Designing a nanobody against a Methanothrix plasmid stabilization system protein

A tyrosine on a lysine-rich helix is the most distinctive residue of this site, offering both an aromatic face and a hydroxyl group. It belongs to the target, a plasmid stabilization system protein from an unclassified Methanothrix, and the sequence shown may be only one domain of that protein. The binder is a nanobody of 121 residues. All structures and outcomes here are computed, and none has been checked by experiment.

Target sequence: MSYDVLLSDAVSDYLKSQDRSRQKDILKHLYEMKVDPFKGDVMRLKPPLQRLYRKRIGSDRLLFSIRGEDVYLELMGDRSQIHGLAKRLERNRG

Starting nanobody: QVQLQESGGGLVQAGGSLRLSCAASGTTVSSNTMGWYRQAPGKEREFVAAIFSDGSTNYADSVKGRFTISRDNAKNTVYLQMNSLKPEDTAVYYCAVLRINYRLGVLLAYWGQGTQVTVSS

This is the structural model for those sequences.
Amino acid sequence: MSYDVLLSDAVSDYLKSQDRSRQKDILKHLYEMKVDPFKGDVMRLKPPLQRLYRKRIGSDRLLFSIRGEDVYLELMGDRSQIHGLAKRLERNRG
Amino acid sequence: QVQLQESGGGLVQAGGSLRLSCAASGTTVSSNTMGWYRQAPGKEREFVAAIFSDGSTNYADSVKGRFTISRDNAKNTVYLQMNSLKPEDTAVYYCAVLRINYRLGVLLAYWGQGTQVTVSS
């Protein structure tokens, strides 16, 4: 059927900070993820970040995780910063 | 309560055209993002097209140039004009209301019942 797509505060803030054209482009990808989270340019991150997947959306990267039928949109940002933010996210999880 | 009723499906020859309609109640199509999805037998549902509240549109690559999403705000109805139909377009087509609730942090979808499109070779 479909996935529940859940946005972290970080992803919500990132999306709201974009201009309308970029918001619509990002939203199209989220609408696709509603039914197929692995569509497009998606890869699983290497240990110790292996619970995360990275999806390419233009110049942006979206980090997400999946549990059952829930897709958790964890972080979003440009290529240069996303890996460092992912490591910080995993340390803060504890 | 949001209700979506699709219509206009049927049997059509490859290369032909068909127009789907989605009549909405309990919501206003011009105030929401409206979308079309489809599901072929034994396959996962897939995104087809969306129209944003400002009237701009997005399409899946597989239908770009052949399908057009539009709406009639006075009739509270969304359309999918499907041209140059191929057998691989055979599916049940679903209308959807797509909303992001930023307070809850969730992308919500409200689905219609679906209408069957069958494209014969």

Numbering runs sequentially along each chain and follows no antibody scheme. In the starting model, the binder's T33, F47, A50, F52 and L98 surround that tyrosine, the target's Y31. CDR2 lies against the target's K24 and K28, while CDR3 pairs its backbone with the target strand running from V5 to L7. Each variant is made from the best design so far, called the template, and compared with it. Edits always refer to binder residues.

What happens when CDR3 receives I100V and L107T together? The variant is predicted to bind worse. In the template, I100 rests against the target's L27, while L107 lies among the target's V5, L30 and Y31 and makes backbone hydrogen bonds with V5 and K34. The variant docks differently, with V100 against the target's Q81 and T107 touching L85 and bonding to the backbone of Q81. Smaller side chains probably hold the original hydrophobic patch less well, though the two effects cannot be separated. Neither edit is kept.

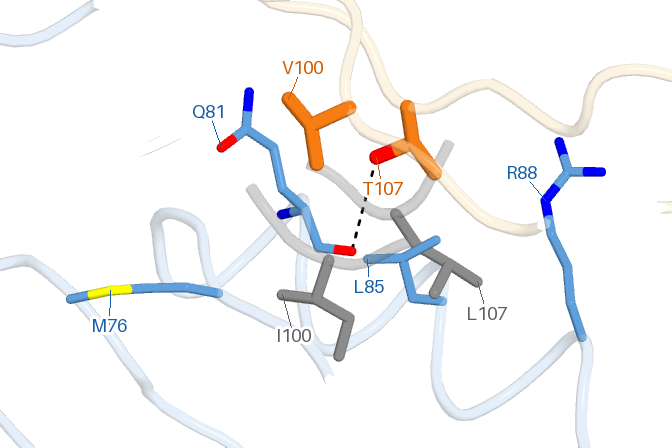
I100V and L107T near the target's Q81 and L85, with the old binder laid onto the new pose, old side chains in gray, new ones in orange and target residues in blue. These views use one predicted model apiece and draw its polar contacts as dashes; the description keeps to bonds found in a majority of the models.

How does another CDR3 pair, Y102G with V106S, fare? The calculation strongly disfavors it. The binder's Y102 had covered the target's S12, L15 and K16, and V106 had leaned on the target's L6. With the ring gone and the valine made polar, the model finds no reliable placement for the nanobody. Lost nonpolar surface and a floppier loop are both plausible causes, and the template stays.

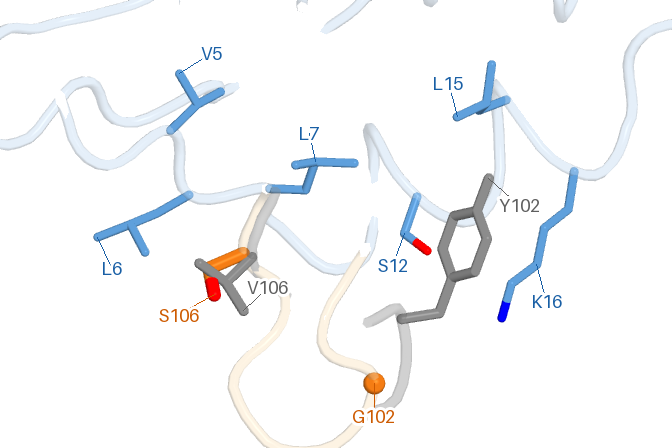
Y102G and V106S with the target's V5, L6, L7, S12, L15 and K16.

What does V106S do alone? It is predicted to impair binding, though less than the pair did. Serine keeps no consistent hold on the target where valine touched L6, and the nanobody settles in another pose. Valine's branched, nonpolar side chain probably helps hold this stretch against the target strand. The milder loss also suggests that Y102G added damage of its own. The edit is dropped.

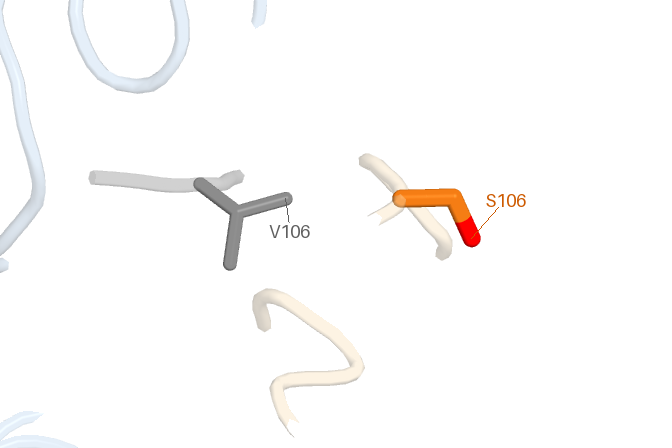
V106S with the old binder laid onto the new pose and no target residue close enough to draw.

And what of V106Y at the same position? This variant is predicted to bind worse. The tyrosine only grazes the target's V5, L6 and L7, and new contacts from the binder's S56 to K24 and from Y59 and D61 to K28 do not compensate. Taken with serine, this suggests that a compact hydrophobic side chain fits best beside L6, so valine stays.

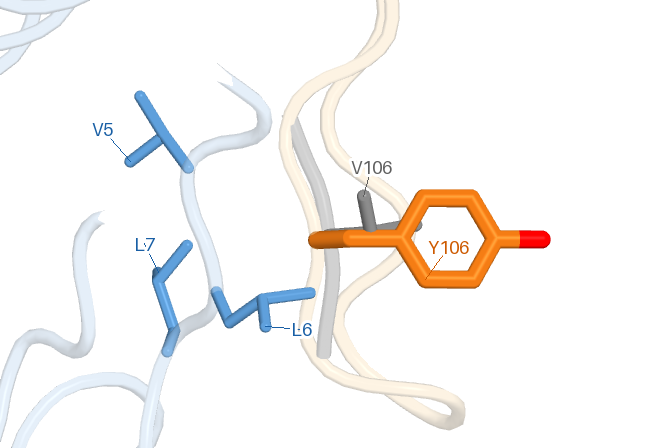
V106Y beside the target's V5, L6 and L7.

How does the calculation treat N58W, in CDR2? It favors the edit. Asparagine lay against the target's K28, and tryptophan keeps that contact while also reaching Y31. A broad ring can cover the hydrocarbon part of a lysine, which may explain a gain that comes even as the binder's F47, A50 and F52 lose touch with Y31. This variant becomes the template.

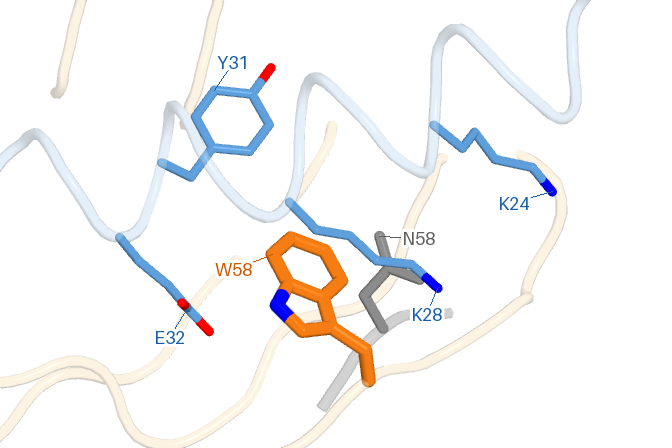
N58W with the target's K24, K28, Y31 and E32.

What follows from L108D, in CDR3? It is predicted to diminish binding. Leucine and aspartate alike only brush the target's K34, and no salt bridge forms, so the contacts do little to explain the loss. The leucine may support the loop's own shape, and it is retained.

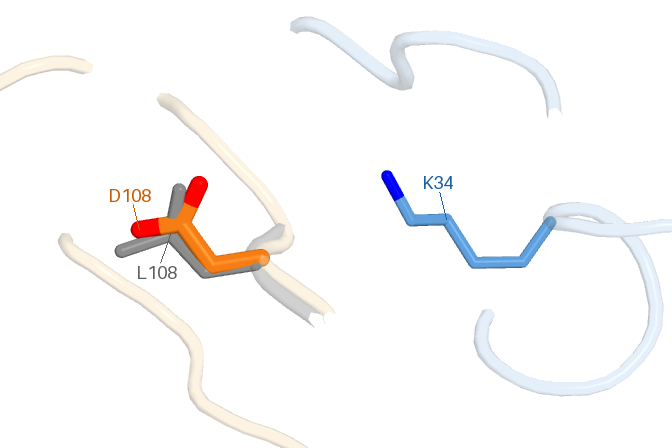
L108D near the target's K34.

What about N101D, earlier in that loop? This edit is predicted to improve binding. Neither side chain keeps a regular contact with the target, so the contacts offer no explanation. An added negative charge might suit the basic site from a distance, or influence the loop's shape, but both ideas are conjecture. The template now carries W58 and D101.

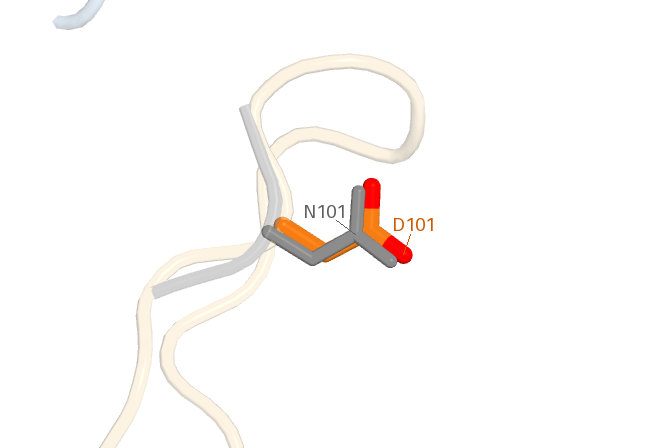
N101D, with no target residue near enough to be drawn.

How does W58N combined with L108D compare? The variant is predicted to bind far worse. In this template W58 spans the target's K28 and E32, whereas asparagine touches only K28. The binder's F52 also leaves K28, and I100 leaves L27. D108 merely skims K34, where leucine had no lasting contact. Coverage of the helix shrinks, but this variant alone cannot divide the blame, and both edits are discarded.

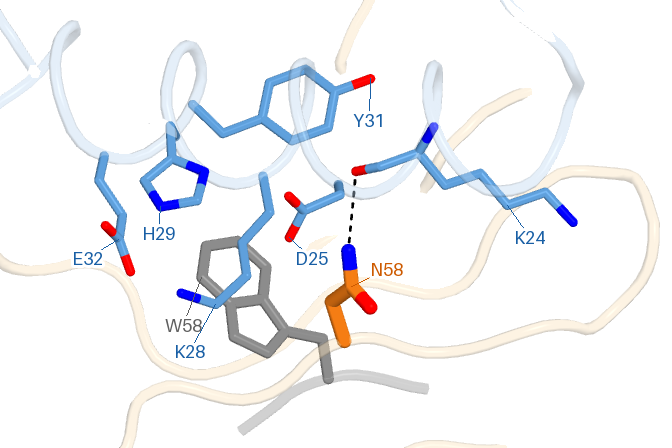
W58N with the target's K24, K28, Y31 and E32.

What does L108D do by itself now that D101 is present? It is disfavored by the calculation, as before. The aspartate again comes just within reach of the target's K34 without forming a salt bridge, and it is not kept. Since this loss is smaller than that of the pair, removing W58 probably also cost something in this background.

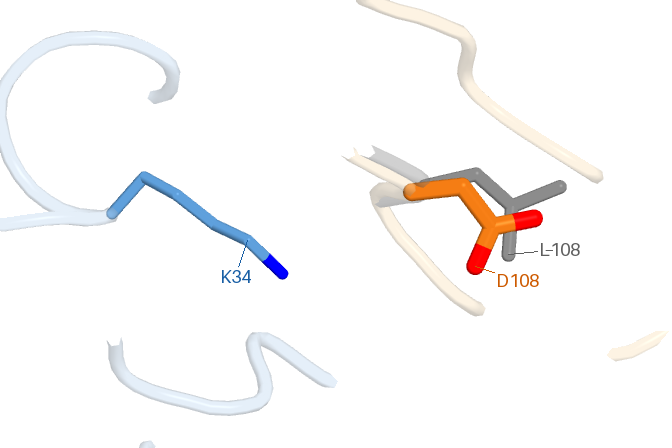
L108D and the target's K34.

What is the effect of G105A with L107R, both in CDR3? The pair is predicted to impair binding severely. The binder's G105 and L107 had made backbone hydrogen bonds with the target's L7 and V5 respectively, and the variant cannot be placed with any certainty. Arginine would bring a long, charged side chain among the target's V5, L30 and Y31 and close to the positive K34. That makes it the likelier culprit, although the edits are not separated here. The template is unchanged.

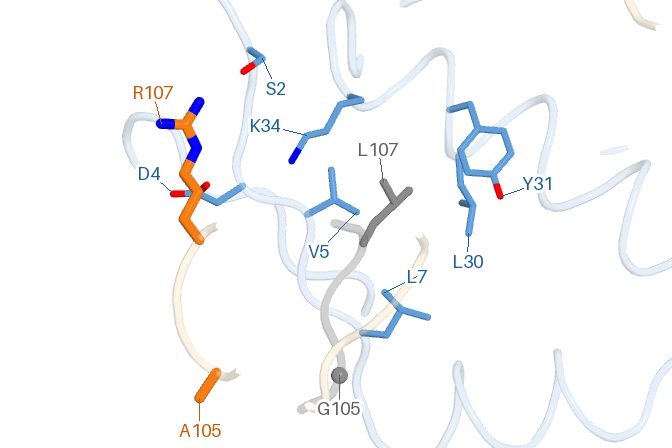
G105A and L107R laid onto the earlier design's pose, with the target's V5, L7, L30, Y31 and K34.

Where does L98I, at the base of CDR3, leave the design? The variant is predicted to bind worse. Both isomers touch the target's Y31, so the contacts do not reveal why. Isoleucine branches closer to the backbone and may meet the ring less comfortably. Leucine remains.

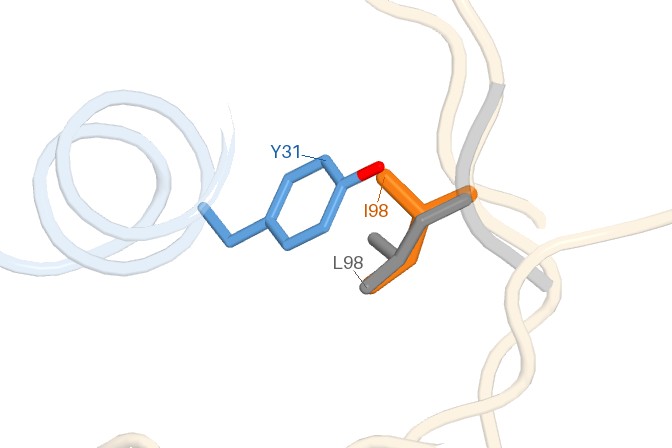
L98I against the target's Y31.

What comes of F52E, in CDR2? Predicted binding is about the same. Phenylalanine lay across the target's K24, L27 and K28. Glutamate gives up those contacts and hydrogen bonds to Y31, while the binder's F47 regains contact with that tyrosine. The polar bond and the restored contact seem to balance the lost packing, and the template keeps F52.

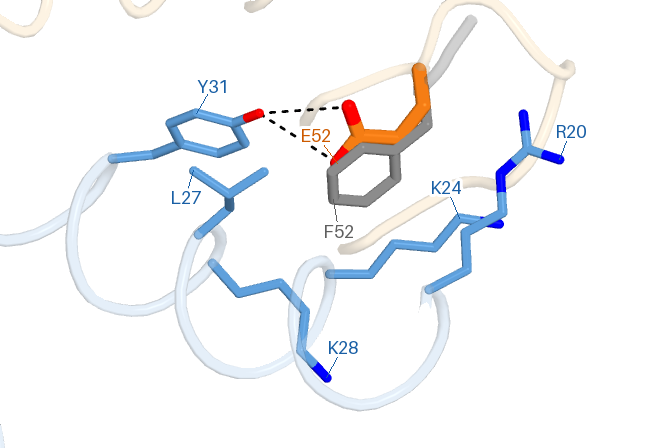
F52E with the target's R20, K24, L27, K28 and Y31.

How is L107Y, in CDR3, received? The calculation disfavors it heavily. Leucine fitted among the target's V5, L30 and Y31, and with tyrosine no dependable complex emerges. The ring is probably too bulky and rigid for that space. Together with the variants carrying threonine and arginine, this points to a need for a medium-sized aliphatic side chain, and L107 stays.

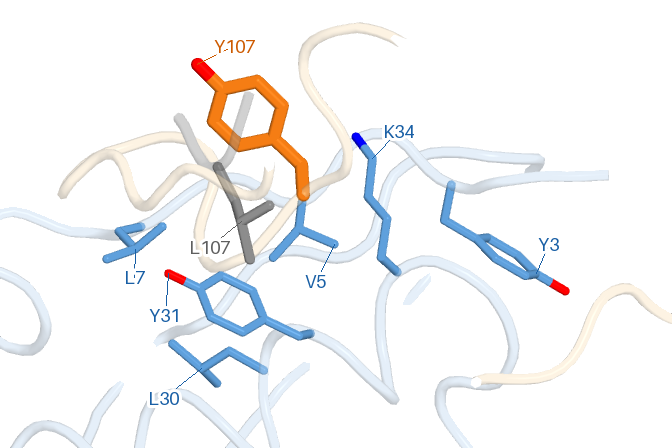
L107Y laid onto the earlier design's pose, with the target's V5, L7, L30, Y31 and K34.

What does A109L, near the end of CDR3, bring? It is predicted to diminish binding greatly. Alanine and leucine both touch the target's K34, but the binder's framework residue R45 loses its contact with the target's V35. The extra bulk may wedge this edge of the interface apart, so the edit is set aside.

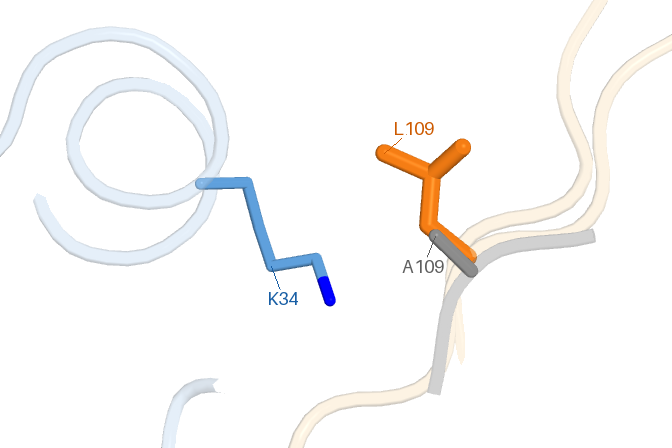
A109L beside the target's K34.

What happens with T33E, in CDR1? The calculation sees little difference. Glutamate preserves threonine's contact with the target's Y31 and adds a salt bridge with R20. The bridge may only repay the cost of drawing charged groups out of water, and T33 is kept.

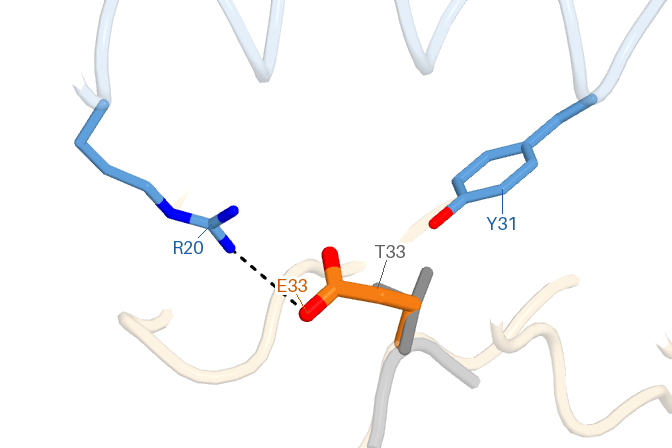
T33E with the target's R20 and Y31.

How does G105Q, in CDR3, turn out? It leaves predicted binding essentially unchanged. The backbone hydrogen bond with the target's L7 survives, and glutamine also rests against L7 and bonds to D9, including its backbone. The main chain seems to do the important work here, and glycine stays in the template. Room for glutamine also strengthens the suspicion that L107R, more than G105A, caused that earlier pair's loss.

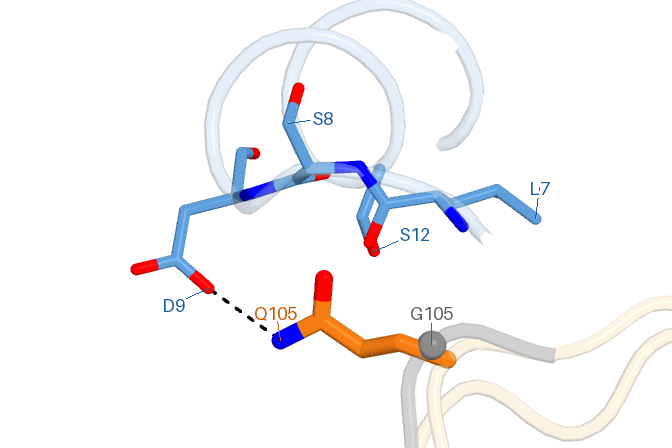
G105Q with the target's L7, S8, D9 and S12.

What results from making F52E and W58N together in CDR2? The pair is predicted to boost binding. F52 had covered the target's K24, L27 and K28, and W58 had covered K28 and E32. Now E52 both touches Y31 and hydrogen bonds to it, while N58 lies against K24 and K28 and bonds to the backbone of K24. The binder's T57 gains a backbone hydrogen bond to K24, and F47 and A50 return to Y31. In exchange, D54 and S56 release K24, and I100 leaves L27.

F52E alone was neutral, and tryptophan was preferred at 58 while F52 was present, so the two positions appear to depend on each other. Removing both rings may let CDR2 settle into a hydrogen-bonded fit against the helix. This variant becomes the template.

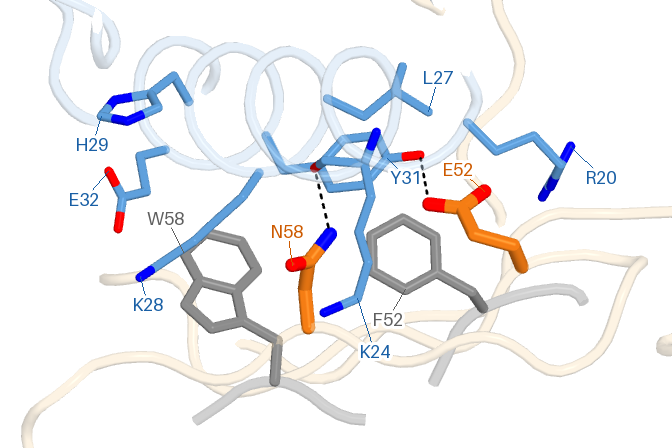
F52E and W58N with the target's R20, K24, L27, K28, Y31 and E32.

What does N58E do in this setting? The variant is predicted to bind much worse. Glutamate touches the target's K28 but loses asparagine's contact and backbone bond with K24. The binder's T57 loses its bond to K24 too, and the return of I100 to L27 does not compensate. An amide can donate a hydrogen bond to a backbone carbonyl and a carboxylate cannot, which probably outweighs any attraction to the lysines. N58 is retained.

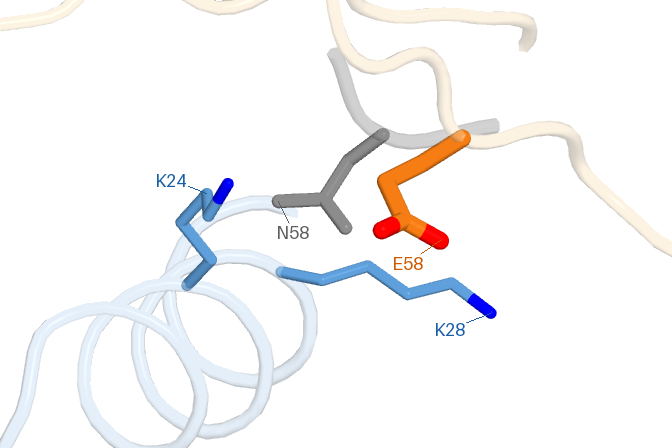
N58E with the target's K24 and K28.

The best design overall carries F52E and N101D, with position 58 back at its original asparagine. It is predicted to bind far better than the starting nanobody, and its interface is modelled with confidence.

Final nanobody: QVQLQESGGGLVQAGGSLRLSCAASGTTVSSNTMGWYRQAPGKEREFVAAIESDGSTNYADSVKGRFTISRDNAKNTVYLQMNSLKPEDTAVYYCAVLRIDYRLGVLLAYWGQGTQVTVSS

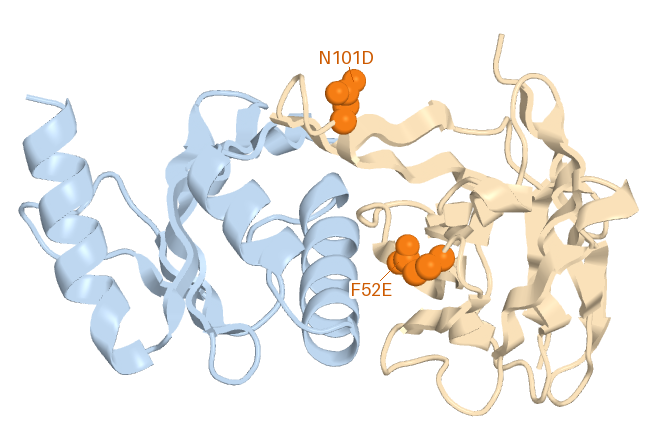
The whole final complex, with the target in pale blue, the binder in pale orange and the side chains that differ from the start as orange spheres.

Against this target, the predictions favor a CDR3 that pairs its backbone with the target's V5 and L7. The binder does best with leucine at 107 among the target's V5, L30 and Y31, compact valine at 106 beside L6, and small alanine at 109 beside K34. Y102 appears worth keeping against the target's L15 and its neighbors. Leucine at 108 and aspartate at 101 are preferred for reasons the contacts do not show.

Around the target's Y31, the predictions favor leucine at 98 and glutamate at 52 as a hydrogen-bond partner, with T33, F47 and A50 completing the enclosure. Position 58 is best chosen together with 52: tryptophan suits F52, while asparagine suits E52 and bonds to the backbone of the target's K24. In the final model, the binder's D54 and D61 form salt bridges with R20 and K28, and its framework covers V35.

The predictions argue against bulk at 107 or 109, serine or tyrosine at 106, and acids at 58 or 108 on the strength of a nearby lysine alone. Extra polar contacts from 33 or 105 are tolerated but bring no predicted gain.